Student: How does an antibody grip a surface that is crowded with carboxylates yet also exposes hydrophobic side chains? The target is the iron donor protein CyaY from a Rickettsiales endosymbiont of Stachyamoeba lipophora.

Target: MQMNVIAKAKEEIEVLFDLIDAYDEYEVDLTQGILYIETDFGSYVINVHEVMQELWVSSPKTGAHHFKFDIIQQQWITAKNKELRELFTTELNIKF

Starting antibody Fv: VH: EVQLVQSGAEVKKPGESLKISCKGSGYTLTYSSSGWVRQMPGKGLEWMGIIKLKSGSTRYSPSFQGQVTISADKSISTAYLQWSSLKASDTAMYYCARTNGELKNFDFWGQGTLVTVSS VL: DIQMTQSPSSLSASVGDRVTITCRASQSVLFLLNWYQQKPGKAPKLLIYAADDLQSGVPSRFSGSGSGTDFTLTISSLQPEDFATYYCQQIRSGPLTFGQGTKVEVK

Predicted complex (target, then binder):
């Protein structure tokens, strides 16, 4: 069974959209595969980079993050071992 | 002490318009949403729609899209539910509910407004 | 639209009984599930949010569990004031749909 990293990335974006949209504080929009999150302190942009097979996040607090899928842990992590959902827990104070 | 006070019961005829209100007091939230719930006599709860008080953005259940208008005046912490032309099938109890500014947890509820539509 | 189905539709119980009510979603709602109590002639009251978090002021005999599609509300020892109708509500997407309700009646 071949894992499709791009399909997993798109699925993660949809989960993020639904979870963050459930909070009144944030305005979210998912258009053409790009997730936009408006906050009082700036805008997030989340997209799939198909060539790199990565999930890219632009944070108004911490800048650019490039996540690769870790097959063993089933998590999206950066080269510095930052985990995707922990980024949003920390910066948006949301529950996963 | 947070309170949601709804406008009083209404007795109307088919074809008439109606606007009912839900005023909040005792707590001010920057990020609060106001929702409307219908309960027909002897039936369960039906979600009608929601308005974010800060932005004015609305979302409706498909069953109610185009049938009612949800609006708000955030300067007086009041949400409204409005019909342009009532039907007998609109006879129901209508509750407003409001979030606490986090998840869409509706922890504040109005007392309900009974709307009776009959010939 | 995500459909929410509660079981049972009604049940009879005695004071002191352990009561369990289930709620099933037609597709995953993650943990985005609330439970409400409604007594006749009264507005609903939030009991549980985020599947398992107890709302302030709600007695600890109420608890919630589950995630994804299957959720449970438990009343560990039923009290006289707990005879009511209980509703789940999903807040993940689309219309924020309620289950059809579960009426808890005196045996």
């Amino acid at each position: 069974m071949q894992m499709n990293v791009i399909a997993k990335a798109k699925e993660e974006i949809e989960v993020l959209f639904d979870l963050i949209d459930a909070y009144d504080e944030y305005e979210v929009d998912l258009t053409q595969g790009i997730l936009y999150i408006e906050t009082d302190f700036g805008s997030y942009v989340i997209n799939v980079h198909e060539v790199m097979q990565e999930l890219w996040v632009s944070s108004p607090k911490t800048g650019a993050h490039h996540f690769k899928f870790d097959i063993i842990q089933q998590q999206w992590i950066t080269a510095k071992n930052k985990e995707l959902r922990e980024l949003f827990t920390t910066e948006l104070n949301i529950k996963f | 002490e947070v309170q949601l006070v709804q406008s009083g019961a209404e007795v109307k005829k088919p074809g008439e318009s109606l606007k009912i209100s839900c005023k909040g007091s005792g707590y001010t939230l920057t990020y609060s949403s106001s929702g409307w719930v219908r309960q027909m006599p002897g039936k369960g709860l039906e979600w009608m729609g929601i308005i974010k008080l800060k932005s004015g953005s609305t979302r409706y259940s498909p069953s109610f899209q185009g049938q009612v208008t949800i609006s708000a005046d955030k300067s007086i912490s009041t949400a409204y539910l409005q019909w342009s032309s009532l039907k007998a099938s609109d006879t129901a109890m209508y509750y407003c509910a409001r979030t606490n500014g986090e998840l869409k947890n509706f922890d504040f509820w109005g007392q309900g407004t009974l709307v009776t539509v009959s010939s | 639209d995500i459909q929410m189905t509660q079981s049972p539709s009604s049940l009879s119980a005695s004071v002191g009984d352990r009561v369990t009510i289930t709620c099933r979603a037609s597709q995953s709602v993650l943990f985005l599930l609330n439970w409400y109590q409604q007594k006749p002639g009264k507005a609903p009251k939030l009991l549980i949010y985020a599947a398992d978090d107890l709302q302030s002021g709600v007695p600890s005999r109420f608890s919630g569990s589950g995630s994804g599609t299957d959720f449970t509300l438990t009343i560990s020892s039923l009290q006289p004031e707990d005879f009511a109708t209980y509703y789940c509500q999903q807040i993940r997407s689309g219309p924020l749909t309620f289950g059809q309700g579960t009426k808890v009646e005196v045996k």

Tutor: It has to accommodate both. The target presents D18, L19, D21 and A22 on a helix, followed by Y23, D24, E25 and E27, with D40, K95 and F96 also at the site. Numbering is sequential along each chain, not an antibody scheme. All structures and effects here come from computation, not experiment. Each variant is compared with the template, the best design so far.

Student: What does heavy S32R+K52P+K104W do?

Tutor: It is predicted to impair binding severely, and no reliable pose emerges. In the template, heavy K52 pairs with target E27, while K104 in CDR-H3 pairs with D24 and hydrogen-bonds to the backbone of D21 and A22. Removing these cations from an acidic site may be costly, but the mutations cannot be judged separately.

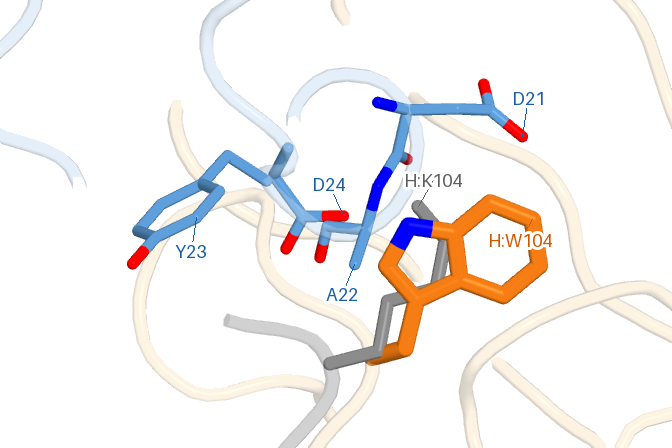
Heavy K104W, overlaid on the template's pose near target D21, A22, Y23 and D24, with the old side chain gray, the new one orange and target residues blue. Here and below, any dashes link polar atoms that lie close in one sampled model; the description keeps to bonds found in a majority of the models.

Student: And light L30M+L32I, in CDR-L1?

Tutor: The calculation disfavors it. Both positions still touch target L19, but I32 loses the leucine's contact with A22, and a new salt bridge from heavy K52 to target D21 does not compensate. Side-chain shape may matter here as well as hydrophobicity.

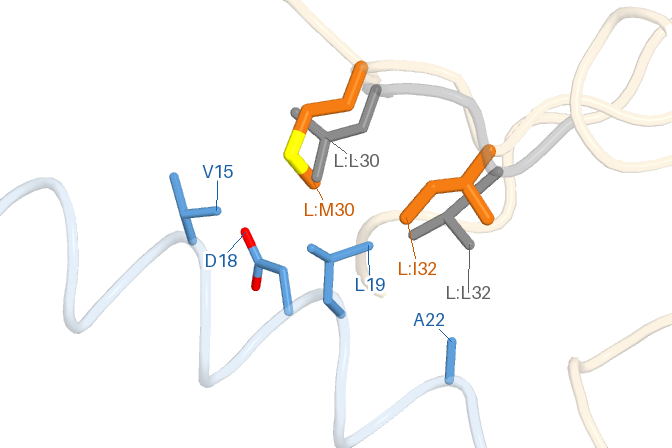
Light L30M+L32I beside target V15, D18, L19 and A22.

Student: What about light L32S+R92S?

Tutor: This variant is predicted to bind far worse, with no dependable placement. Light L32 covers target L19 and A22, and R92 in CDR-L3 forms a salt bridge with D18. Serine offers neither the nonpolar bulk nor the charge, so either loss could matter.

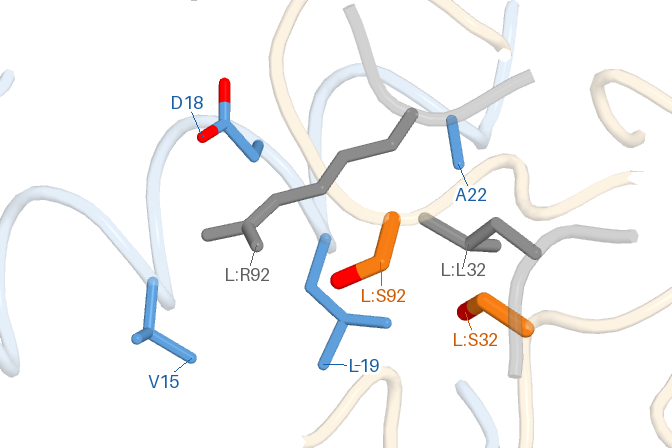
Light L32S+R92S beside target V15, D18, L19 and A22.

Student: How does heavy K52F + light F31Y fare?

Tutor: Predicted binding is essentially unchanged. Heavy F52 rests against target D24 and E27, giving up the E27 salt bridge and a hydrogen bond to the Y26 backbone. Light Y31 keeps the contacts with target L19, K95 and F96 and adds hydrogen bonds to Y23 and the K95 backbone. Gains and losses may cancel.

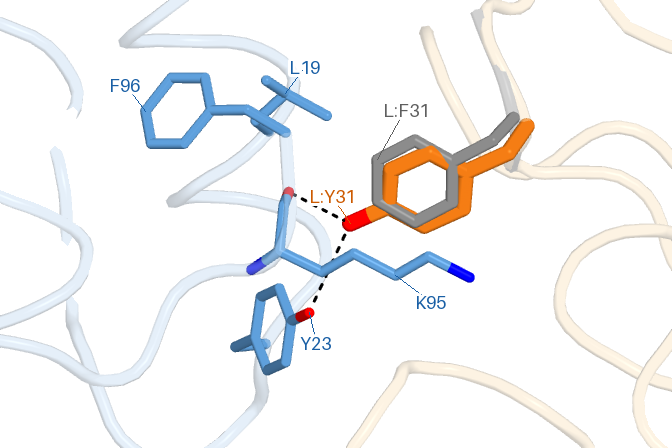
Light F31Y among target L19, Y23, K95 and F96.

Student: What happens with heavy S32R+G101P?

Tutor: It is far inferior by the score, and its pose is uncertain. Both original residues only graze target D24, so lost contacts explain little. Arginine may lack room, or proline may restrict CDR-H3 where glycine lets it bend.

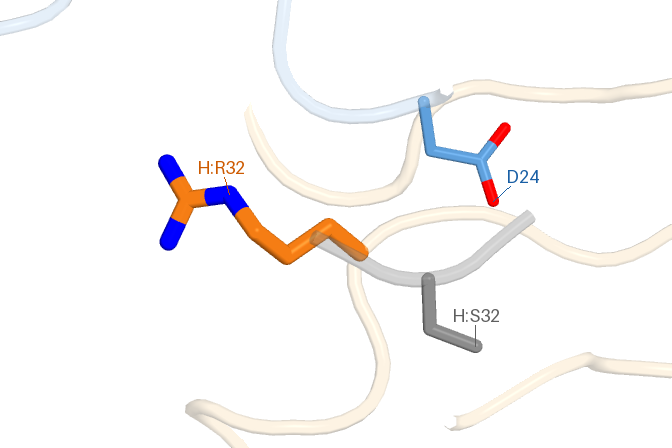
Heavy S32R, overlaid on the template's pose near target D24.

Student: And heavy E102G + light S93K?

Tutor: This pair is predicted to improve binding and becomes the template. Heavy G102 keeps the backbone hydrogen bond to target D24 while shedding a negative charge. Light K93 forms a salt bridge with target D18, which the serine hardly reaches. Both changes plausibly suit an acidic surface, though their shares are unknown.

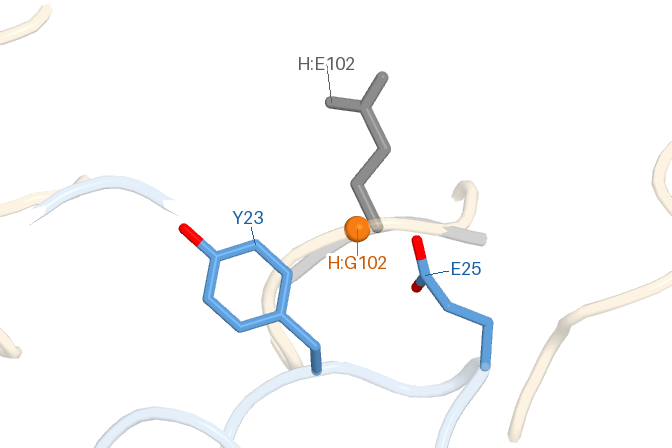
Heavy E102G near target Y23 and E25.

Student: On that template, what does heavy T30I+L103P do?

Tutor: The calculation strongly disfavors it. Heavy position 30 makes no lasting contact before or after. Heavy P103 keeps target Y23 but loses A22, while light F31 loses target K95 and light L32 loses A22. Packing seems to loosen in this combination, without showing which mutation is responsible.

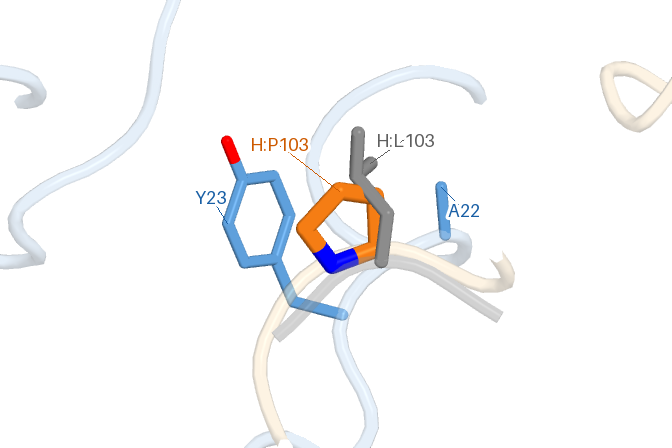
Heavy L103P beside target A22 and Y23.

Student: What about heavy S57K+T99G + light D53N?

Tutor: It is predicted to bind worse. Heavy G99 lacks the hydroxyl that hydrogen-bonds to target D24, and heavy Y31 also slips off D24. Neutral light N53 loses the salt bridge to target K95. Heavy K57, like the serine, only brushes target E27, so its charge appears to buy little.

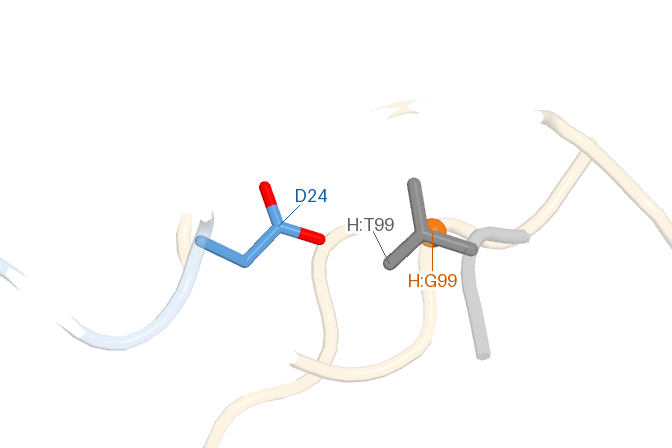
Heavy T99G beside target D24.

Student: How about heavy G102E+L103P?

Tutor: Predicted binding is greatly impaired. Heavy E102 touches target Y23, but lacks the backbone bond to D24 and lies near E25, where repulsion is likely. Heavy P103 again keeps only Y23. Since the starting design makes that backbone bond with glutamate present, its loss probably reflects the combination.

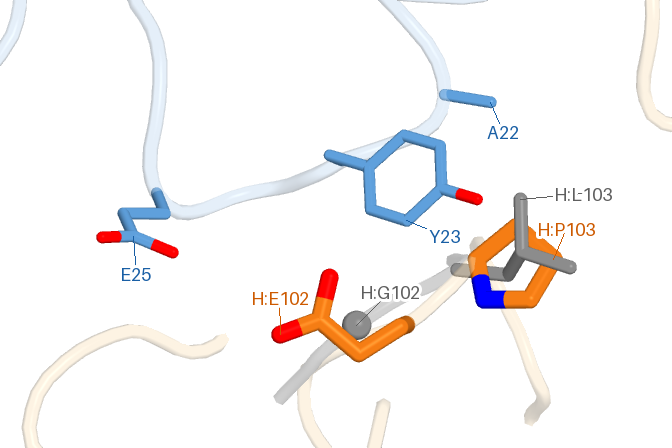
Heavy G102E+L103P near target A22, Y23 and E25.

Student: And heavy S57G+G101L + light L30A?

Tutor: It is predicted to bind much worse and cannot be placed with confidence. Alanine shortens light L30, which contacts target L19. The heavy positions only skim target E27 and D24, but this is another setback involving G101, hinting that the loop needs a small, flexible residue there.

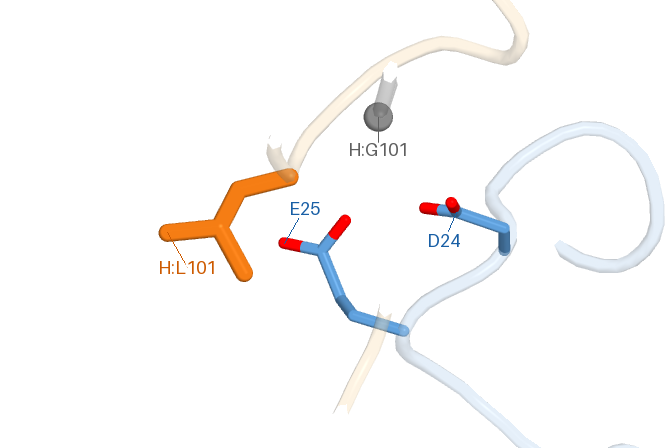
Heavy G101L near target D24 and E25.

Student: What does heavy Y31H+L103Y+K104H give?

Tutor: A variant that is inferior by the score. Heavy H31 keeps the hydrogen bond to target D40 but no longer lies against D24 or D40. Y103 adds contact with target L19 and a bond to the K95 backbone. H104 trades a bond to the D21 backbone for one to D24. The new contacts may not repay the smaller ring at 31 and a mostly neutral histidine among acids.

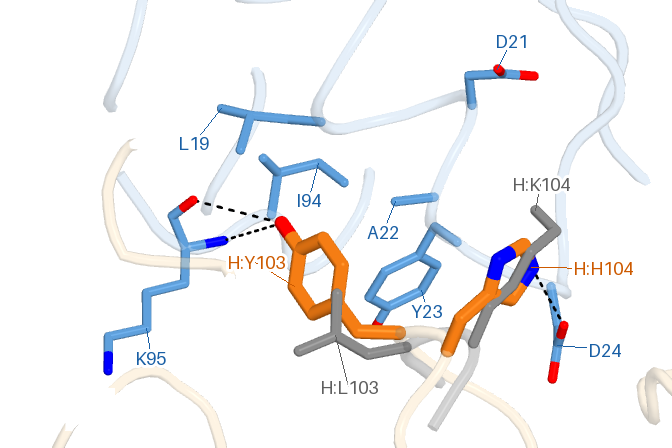
Heavy L103Y+K104H with target L19, D21, A22, Y23, D24, I94 and K95.

Student: What about heavy T99S + light R92D?

Tutor: It is heavily disfavored by the calculation. Heavy S99 preserves the hydrogen bond to target D24, whereas light D92 replaces the D18 salt bridge with a close pair of negative charges. That reversal is the likelier cause.

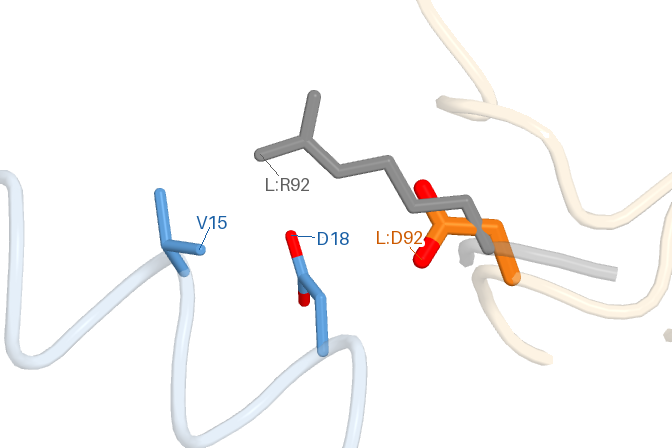
Light R92D near target V15 and D18.

Student: And heavy Y31T + light L32P+I91V?

Tutor: Binding is predicted to be far worse, with no trustworthy pose. Threonine cannot match heavy Y31's reach across target D24, E25 and D40, and proline may distort CDR-L1 where L32 meets target L19 and A22. Light I91 has only a glancing contact with A22 to lose.

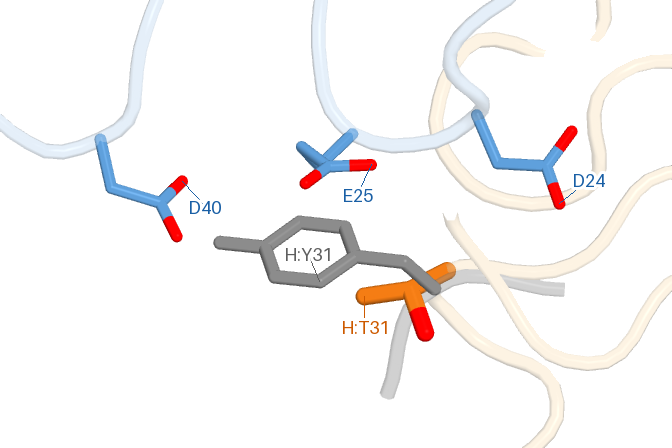
Heavy Y31T near target D24, E25 and D40.

Student: How does heavy L103P+K104R + light F31I fare?

Tutor: It is predicted to bind far better and becomes the template. Heavy R104 keeps the lysine's bonds to the target backbone, adds a salt bridge with D21 and lies against A22, which P103 gives up. Light I31 retains target L19, K95 and F96, while light L30 gains V15 and light A50 gains contact and a hydrogen bond with K95. Heavy K54 and S55 lose their links to target D40 and E27.

The same proline appears in earlier setbacks, so its effect seems to depend on its partners. Arginine may make up for it at A22, but no mutation here is isolated.

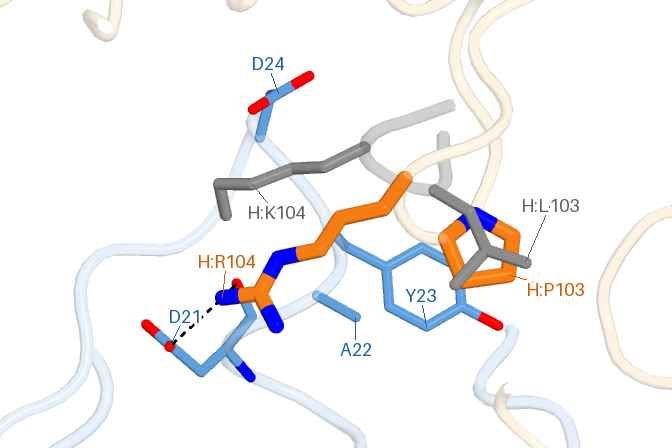
Heavy L103P+K104R beside target D21, A22, Y23 and D24.

Student: From there, what does heavy S32R + light L32N do?

Tutor: It is predicted to impair binding greatly. The pose shifts, polar light N32 loses target L19, and heavy Y31 comes away from target D24 and D40. Heavy R32 still only grazes D24, and new bonds from heavy K52 to target D21 and Y23 do not compensate. Crowding by arginine and lost nonpolar contact are both plausible causes.

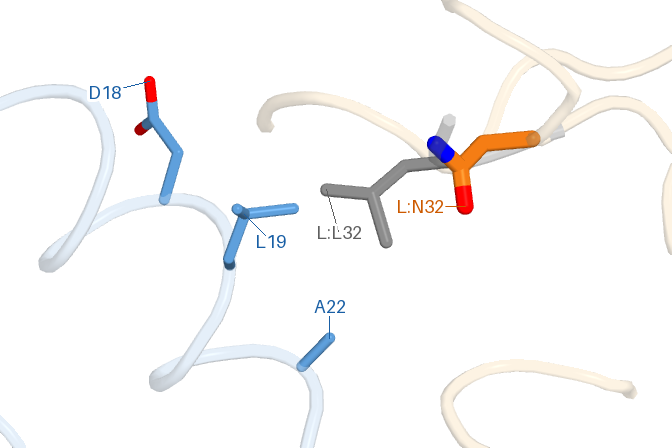
Light L32N near target D18, L19 and A22.

Student: And heavy Y31T+S55P + light L32Q?

Tutor: That variant is much inferior by the score. Heavy T31 keeps only target E25, losing D24 and D40. Heavy P55 settles against target E27, while heavy K52 switches from E27 to D21. Light Q32 still touches target L19, though an amide probably suits it less than leucine does.

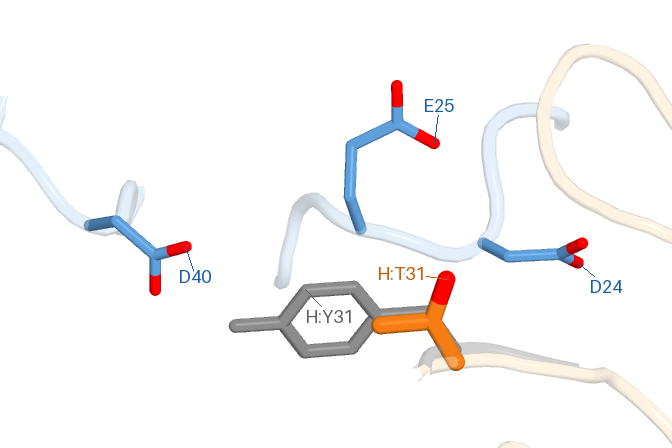
Heavy Y31T beside target D24, E25 and D40.

Student: Which design comes out best overall?

Tutor: The one carrying heavy E102G+L103P+K104R and light F31I+S93K. It is predicted to bind far better than the start, with a confidently modelled interface.

Final design: VH: EVQLVQSGAEVKKPGESLKISCKGSGYTLTYSSSGWVRQMPGKGLEWMGIIKLKSGSTRYSPSFQGQVTISADKSISTAYLQWSSLKASDTAMYYCARTNGGPRNFDFWGQGTLVTVSS VL: DIQMTQSPSSLSASVGDRVTITCRASQSVLILLNWYQQKPGKAPKLLIYAADDLQSGVPSRFSGSGSGTDFTLTISSLQPEDFATYYCQQIRKGPLTFGQGTKVEVK

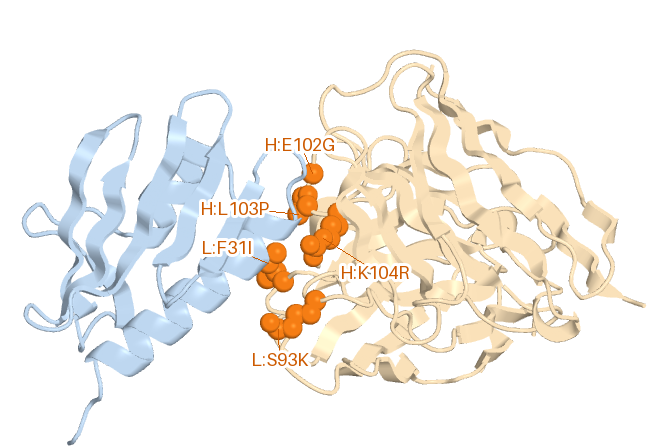
The final complex, with the target pale blue, the antibody pale orange and side chains that differ from the start as orange spheres.

Student: So what does this target want from a binder?

Tutor: The predictions favor cations that reach its acids: light R92 and K93 at target D18, and heavy R59 and R104 at D21. Heavy K52 pairs with E27, though it appears more negotiable. Target D24 takes hydrogen bonds from the small hydroxyl residues heavy S33 and T99, while the large ring of heavy Y31 spans D24, E25 and D40.

They also favor nonpolar side chains, light L30, I31 and L32, over target L19, extending to V15 and F96. Heavy P103 meets target Y23, but succeeds only alongside heavy R104 and light I31. Acids belong opposite target K95, at light D52 and D53.

The calculation disfavors variants that bring a carboxylate near target D18 or E25, shrink heavy Y31, replace heavy G101 or light L32, or put arginine at heavy 32. Because every variant combines mutations, these are recurring patterns or likely causes, and no single residue's effect is established.